# Editing a minibinder against a Nocardiopsis phage tail fiber protein

The target is a phage tail fiber protein from Nocardiopsis, possibly just one domain of it. The site spans several strands and neighboring loops, mixing exposed backbone with hydrophobic and charged side chains.

Target sequence: MAFQTVALDRTLEGLVAGAVTASMHTTDGGTTGTGEVTGGTYARQPITWDPASGGQIDAAAQITFDIPGGHTVTHLGLWDASGTPVWQGSIKLSTPESYGAAGTYTVLLVRVTQSDITPA

Starting binder, 89 residues: SRRRLRRLVEDPERLERLALALAPGASESVRRIYRRIAQVAAEAAREVDTLEELAERTIALARKYGSVNVDPADLDEALRYIRPAILSL

Folding the sequences together gives this model.
């Protein structure tokens, strides 16, 4: 039961075709994208992707969010926004950060990996 | 020099190529990090006057900025080579 990297890369390309908008969250977002940052000049940001390779896919550029005070950011969320936005999931940030006053959070690298799933 | 800093702003890929030349066995994971750090360096080049200041600012920004699903060891490896690459511009 081992998918080769060409198959993993194909799966990643399919995933990110619908992951075109990024968001910043104070929680893991659950099944619907809860805990999203709100207020101030915060807005979701577009995300584009480099080609998948080696079972991994990276966002094509860094992403900067405006974060109002009163938030601790912990996760990056992904959405399909071809119509009404549909939550795709979240990934934990390497460096969570708390905002007592408004500031910015820049994500240098967004990477998604695909591997086989081993049953628990 | 200011000329080298301007050249970097115009062609960030030059820094990526220098980092790869210093670490020819770098994994694809690490190689992709060089590209992002080169973009950060090109932005930082507008704020500094020397290549040594550029190296310090670039590394500081890369460590301050967040990332998602990047092995810290790969980031550390990339940063280890980016300083001499910057100083070679």
């Amino acid at each position: 039961m081992a998918f080769q990297t060409v198959a993993l890369d194909r799966t990643l390309e399919g995933l990110v075709a619908g992951a075109v908008t990024a968001s910043m969250h104070t929680t893991d977002g659950g099944t619907t994208g809860t805990g999203e940052v709100t207020g101030g000049t915060y807005a979701r940001q577009p995300i584009t992707w480099d080609p998948a390779s080696g079972g991994q896919i990276d966002a094509a550029a860094q992403i900067t969010f405006d974060i109002p005070g009163g938030h601790t950011v912990t996760h990056l969320g992904l959405w399909d926004a071809s119509g009404t936005p549909v939550w795709q999931g979240s990934i934990k940030l390497s460096t969570p950060e708390s905002y007592g006053a408004a500031g910015t959070y820049t994500v240098l690298l967004v990477r998604v990996t695909q591997s086989d799933i081993t049953p628990a | 020099s200011r000329r080298r800093l301007r050249r970097l702003v115009e062609d960030p890929e030059r820094l990526e190529r220098l980092a790869l030349a210093l670490a020819p066995g770098a994994s694809e994971s690490v190689r992709r990090i060089y590209r992002r750090i080169a973009q950060v360096a090109a932005e930082a080049a507008r704020e500094v006057d020397t290549l040594e200041e550029l190296a310090e600012r670039t590394i500081a920004l890369a460590r301050k900025y967040g990332s998602v699903n990047v092995d810290p060891a790969d980031l550390d490896e990339a940063l280890r080579y980016i300083r001499p690459a910057i100083l070679s511009l």

All structures and binding effects here are computed and would need experiments to confirm them.

Initially, the binder's third helix faces target Asp50, Asp58, Leu109 and Arg111, while a short binder strand and loop pair with the target's backbone. Each round edits the running best and is compared with it.

## Round 1: Val70Met

Val70Met is predicted to impair binding severely. The binder's loop valine packs against target Leu109, and with methionine no reliable complex emerges. A longer, more flexible side chain may fit poorly here.

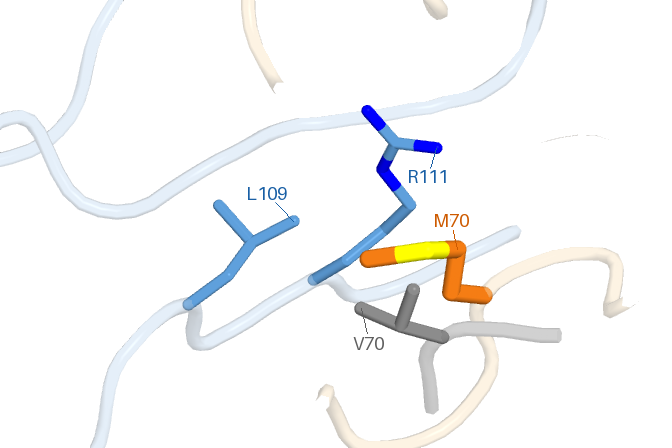
Val70Met near target Leu109 and Arg111, with the old side chain gray, the new one orange and target residues blue. Throughout, dashed lines are the polar contacts of just the one model drawn; the text counts only contacts that most of the models share.

## Round 2: Arg35Val, Arg36Tyr and Glu43Gly

Together, Arg35Val, Arg36Tyr and Glu43Gly give a much poorer predicted binder, with no dependable placement. Both helix arginines originally form salt bridges with target Asp50, while Glu43 only grazes target Gln62. The edits' individual effects cannot be separated.

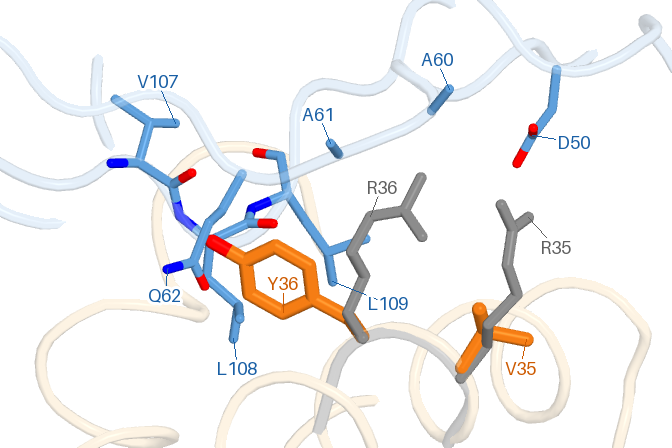
Arg36Tyr and Arg35Val laid onto the earlier pose, near target Asp50, Gln62 and Leu108.

## Round 3: Arg36Trp

Arg36Trp is computed to be highly unfavorable, leaving the pose uncertain. Besides reaching target Asp50, the arginine hydrogen-bonds to the backbone of target Ala59 and Ala60 and lies against Leu108 and Leu109. A rigid ring probably cannot combine that reach and polarity.

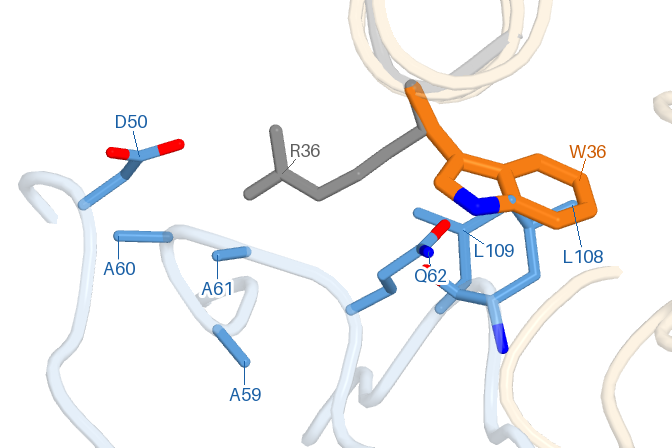
Arg36Trp laid onto the earlier pose, near target Asp50, Ala59 and Leu108.

## Round 4: Arg32Tyr

Arg32Tyr leaves predicted binding about unchanged and is not kept. On the third helix, arginine pairs with target Asp58 but sits near the like-charged target Arg111. Tyrosine instead packs on target Asp58 and Leu109 and hydrogen-bonds to the Ala59 and Val110 backbone, apparently an even trade.

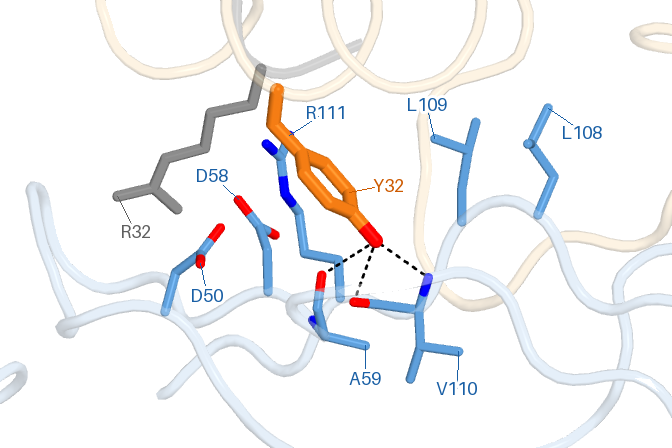
Arg32Tyr near target Asp58, Leu109 and Arg111.

## Round 5: Ser29Ala, Arg32Lys and Ser67Gly

Combining Ser29Ala, Arg32Lys and Ser67Gly is predicted to weaken binding greatly, and no clear pose forms. The edits remove hydroxyls that bond to target Arg111 and Ser94 and shorten the side chain facing target Asp58. Any of these could matter.

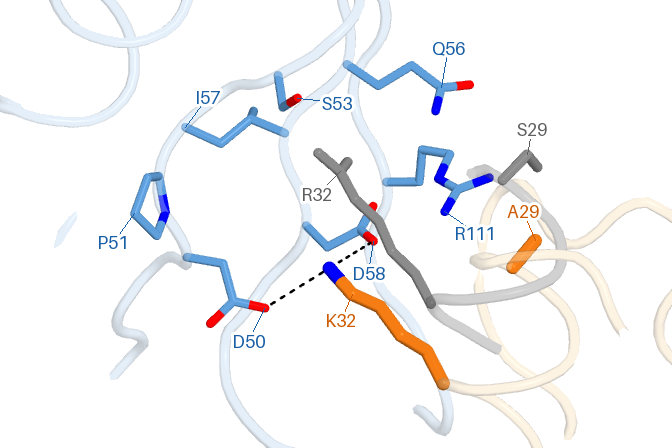
Arg32Lys and Ser29Ala near target Gln56, Asp58 and Arg111.

## Round 6: Ser67Thr

Ser67Thr is predicted to improve binding and becomes the running best. Threonine keeps serine's hydrogen bonds to target Ser94, while binder Val68 trades contact with target Leu76 for Leu93. The extra bulk may help settle this binder loop.

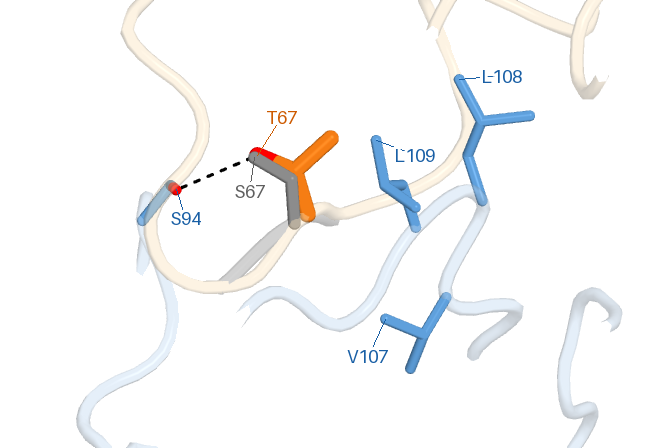
Ser67Thr beside target Ser94 and Leu108.

## Round 7: Gly66Ile

With Gly66Ile, the design is a far poorer predicted binder. This strand position still pairs with the backbone of target Thr106 and Leu108, and isoleucine adds packing on target Tyr105. However, binder Thr67 loses its backbone pairing with target Ser94, suggesting that the added side chain displaces the loop.

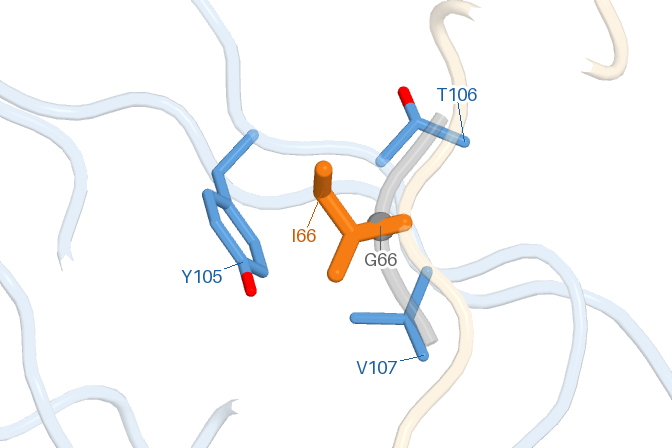
Gly66Ile beside target Tyr105, Thr106 and Val107.

## Round 8: Ser29Thr, Arg36Leu and Leu75Asn

Ser29Thr, Arg36Leu and Leu75Asn are jointly computed to be very unfavorable, with no trustworthy pose. Ser29 bonds to target Arg111, and Leu75 only brushes target Leu108. Leucine cannot make Arg36's polar contacts, though that loss is not isolated here.

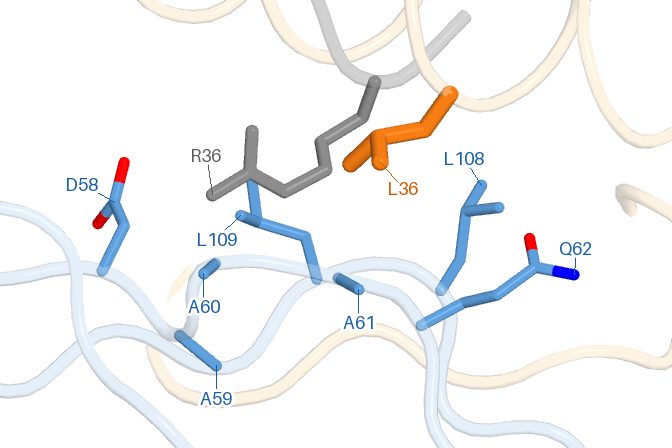
Arg36Leu near target Ala59, Leu108 and Leu109.

## Round 9: Thr67Leu

Thr67Leu makes little difference to predicted binding, so threonine stays. Leucine gives up the side-chain hydrogen bond to target Ser94, keeps the backbone bonds and packs on target Leu108. The hydroxyl therefore seems replaceable by packing.

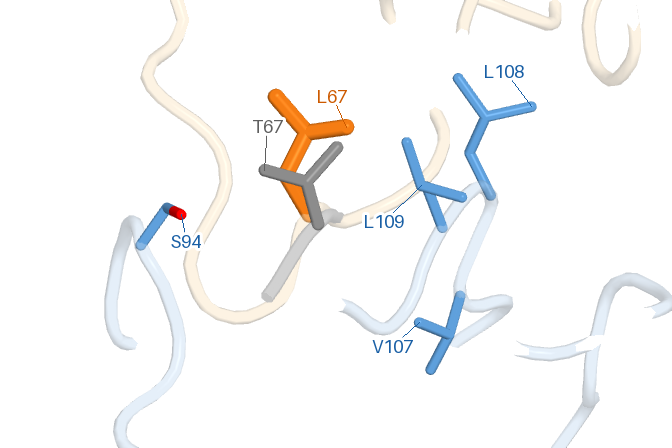
Thr67Leu beside target Ser94 and Leu108.

## Round 10: Arg36Phe, Glu43Gln and Val70Met

The set of Arg36Phe, Glu43Gln and Val70Met is predicted to impair binding sharply, leaving no reliable arrangement. Phenylalanine cannot reproduce arginine's polar bonds, and glutamine replaces a glutamate now bonded to target Gln62. Val70Met was very unfavorable alone in the starting design and may suffice to explain this.

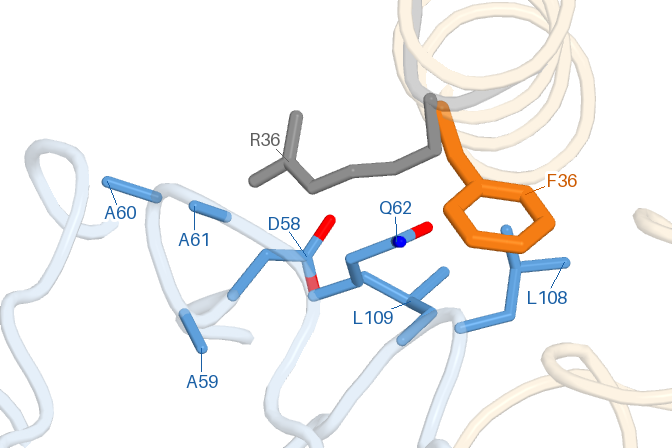
Arg36Phe laid onto the earlier pose, near target Ala59, Leu108 and Leu109.

## Round 11: Arg36Ser

Arg36Ser is predicted to weaken binding substantially. Serine contacts only target Leu108, losing arginine's links to Asp50 and Ala59, and the binder shifts. Since small and aromatic replacements both fare badly, a long side chain with a polar tip appears important.

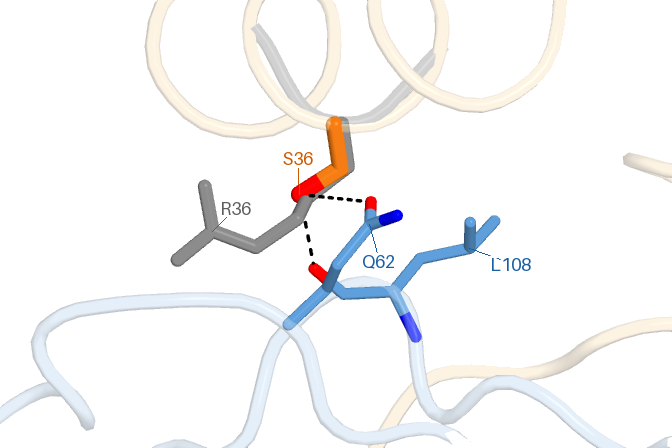
Arg36Ser near target Gln62 and Leu108, with the old binder laid onto the new pose.

## Round 12: Ile82Met

Ile82Met yields a better predicted binder and is carried forward. Neither residue on the fifth helix steadily touches the target, and binder Arg35 even loses its salt bridge with target Asp50. The contacts do not explain the gain, which might come from packing within the binder.

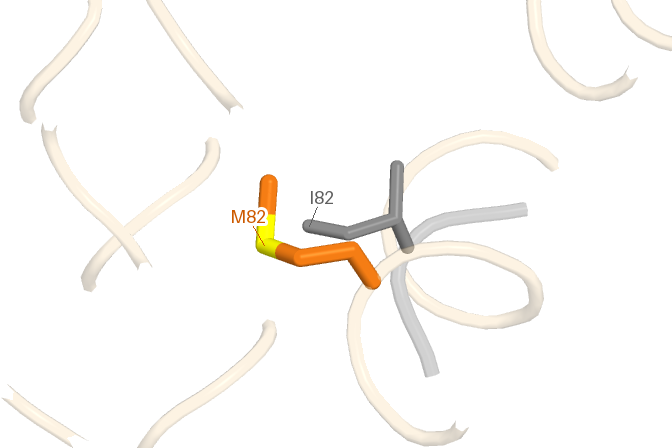
Ile82Met, with no target residue close enough to draw.

## Round 13: Ser1Asp

Ser1Asp is computed to be unfavorable. The binder's first residue has no lasting target contact in either form, and the salt bridge from binder Arg35 to target Asp50 returns. The cause of the decline is unclear.

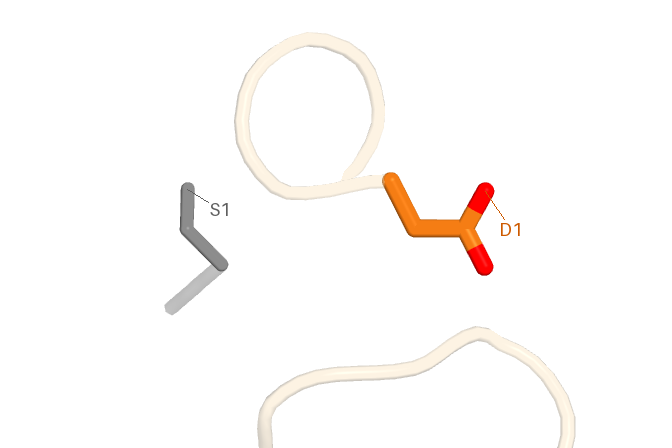
Ser1Asp with the old binder laid onto the new pose and no target residue close enough to draw.

## Round 14: Arg32Met

Arg32Met is predicted to impair binding greatly. Methionine packs on target Leu109 but gives up the Asp58 salt bridge and the bond to the Ser53 backbone. Tyrosine was tolerated earlier, so lost charge alone is an unlikely explanation; having no polar tip may matter more.

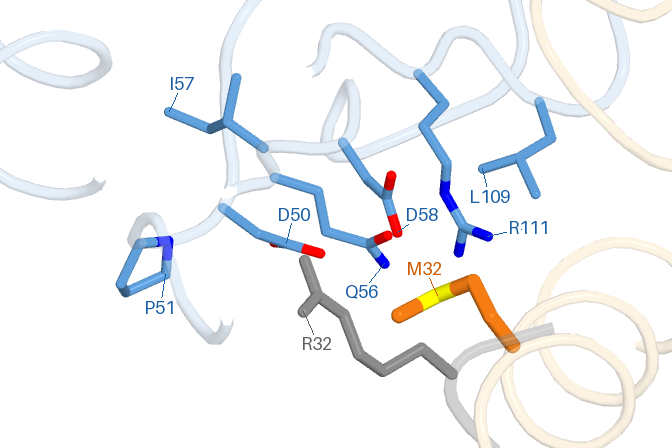
Arg32Met near target Asp58, Leu109 and Arg111.

## Round 15: Met82Leu

Predicted binding weakens with Met82Leu. Again neither side chain steadily contacts the target, but binder Arg36 rearranges, leaving target Asp50 and Leu109 and gaining contacts with Ala61 and the Leu108 backbone. The effect is presumably indirect.

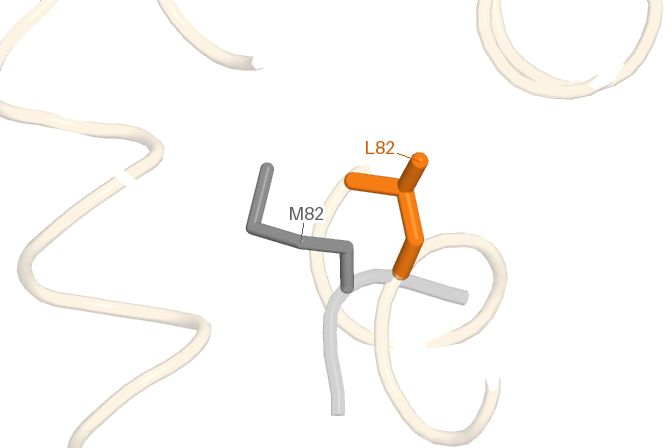
Met82Leu, with no target residue close enough to draw.

## Round 16: Arg32Glu, Ala62Arg and Val68Thr

Arg32Glu, Ala62Arg and Val68Thr together are predicted to strengthen binding, and all are kept. The pose shifts, and binder Arg36 loses its salt bridge with target Asp50.

Binder Glu32 packs on target Leu109, giving up the Asp58 salt bridge but ending the like-charge encounter with Arg111. Where loop residue Ala62 only skimmed target Leu108, Arg62 pairs backbones with target Thr104. Binder Thr68 retains valine's packing on target Ile91 and offers its hydroxyl to the Arg111 backbone. No single edit can be credited.

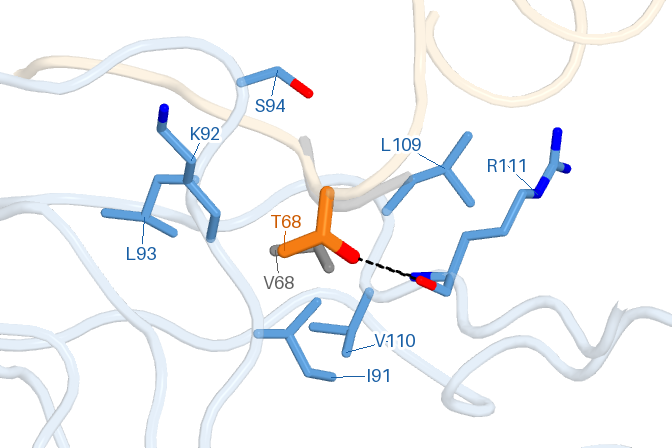
Val68Thr near target Ile91, Leu93, Leu109 and Arg111.

## Round 17: Arg36Lys, Thr68Val and Pro72Glu

Arg36Lys, Thr68Val and Pro72Glu produce a much poorer predicted binder with no well-defined pose. Lysine keeps the charge but lacks the guanidinium group that bonds to the target's Ala59 and Leu108 backbone. Valine removes Thr68's hydroxyl, and glutamate replaces a proline resting on target Ser94. Their separate costs are unknown.

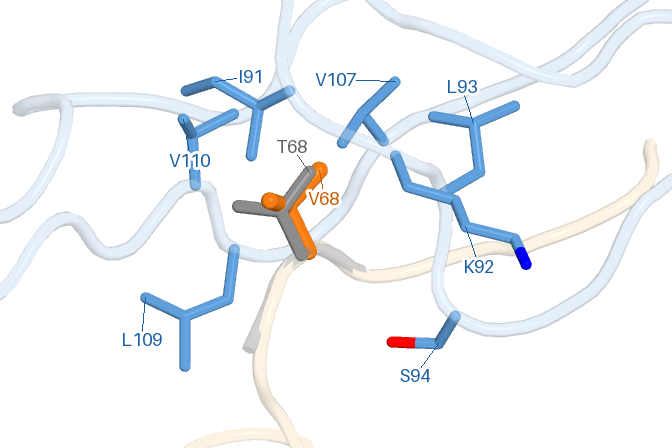
Thr68Val near target Ile91, Leu93 and Leu109.

## The final design

The overall best comes from round 16 and carries Arg32Glu, Ala62Arg, Ser67Thr, Val68Thr and Ile82Met. It is a far better predicted binder than the start, with a confidently modelled interface.

Final sequence: SRRRLRRLVEDPERLERLALALAPGASESVREIYRRIAQVAAEAAREVDTLEELAERTIALRRKYGTTNVDPADLDEALRYMRPAILSL

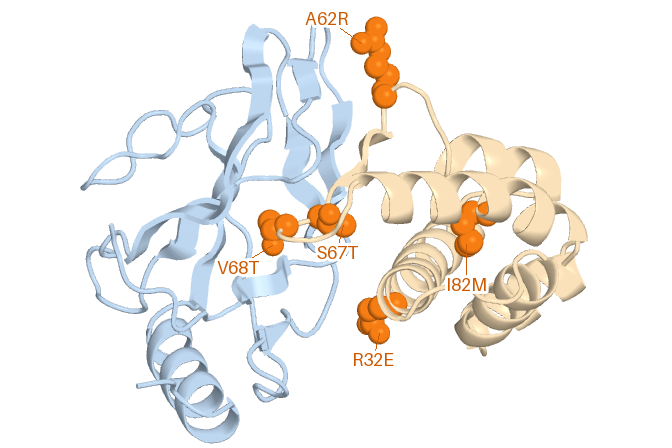
The final complex, with the target pale blue, the binder pale orange and side chains that differ from the start as orange spheres.

## What this target wants

The predictions favor backbone pairing between binder residues 62 to 68 and the target stretch from Thr104 to Leu109. Binder Lys64 adds a salt bridge to target Glu97, and Tyr65 covers target Thr106 and Leu108. In the binder's strand and loop, the models favor glycine at 66, threonine or leucine at 67 beside target Ser94, and compact valine at 70 against target Leu109.

On the helix, they favor Arg36, whose stem packs on target Leu108 while its tip bonds to target backbone. Binder Glu28 and Ser29 engage target Arg111. Position 32 tolerates arginine or tyrosine, whereas Glu32, Arg62 and Thr68 are supported only as a set. Away from the interface, methionine is preferred at 82.

The predictions argue against replacing Arg36, isoleucine at 66, methionine at 32 or 70, and aspartate at 1. Salt bridges to target Asp50 and Asp58 appear dispensable, since the best predicted binder does without them.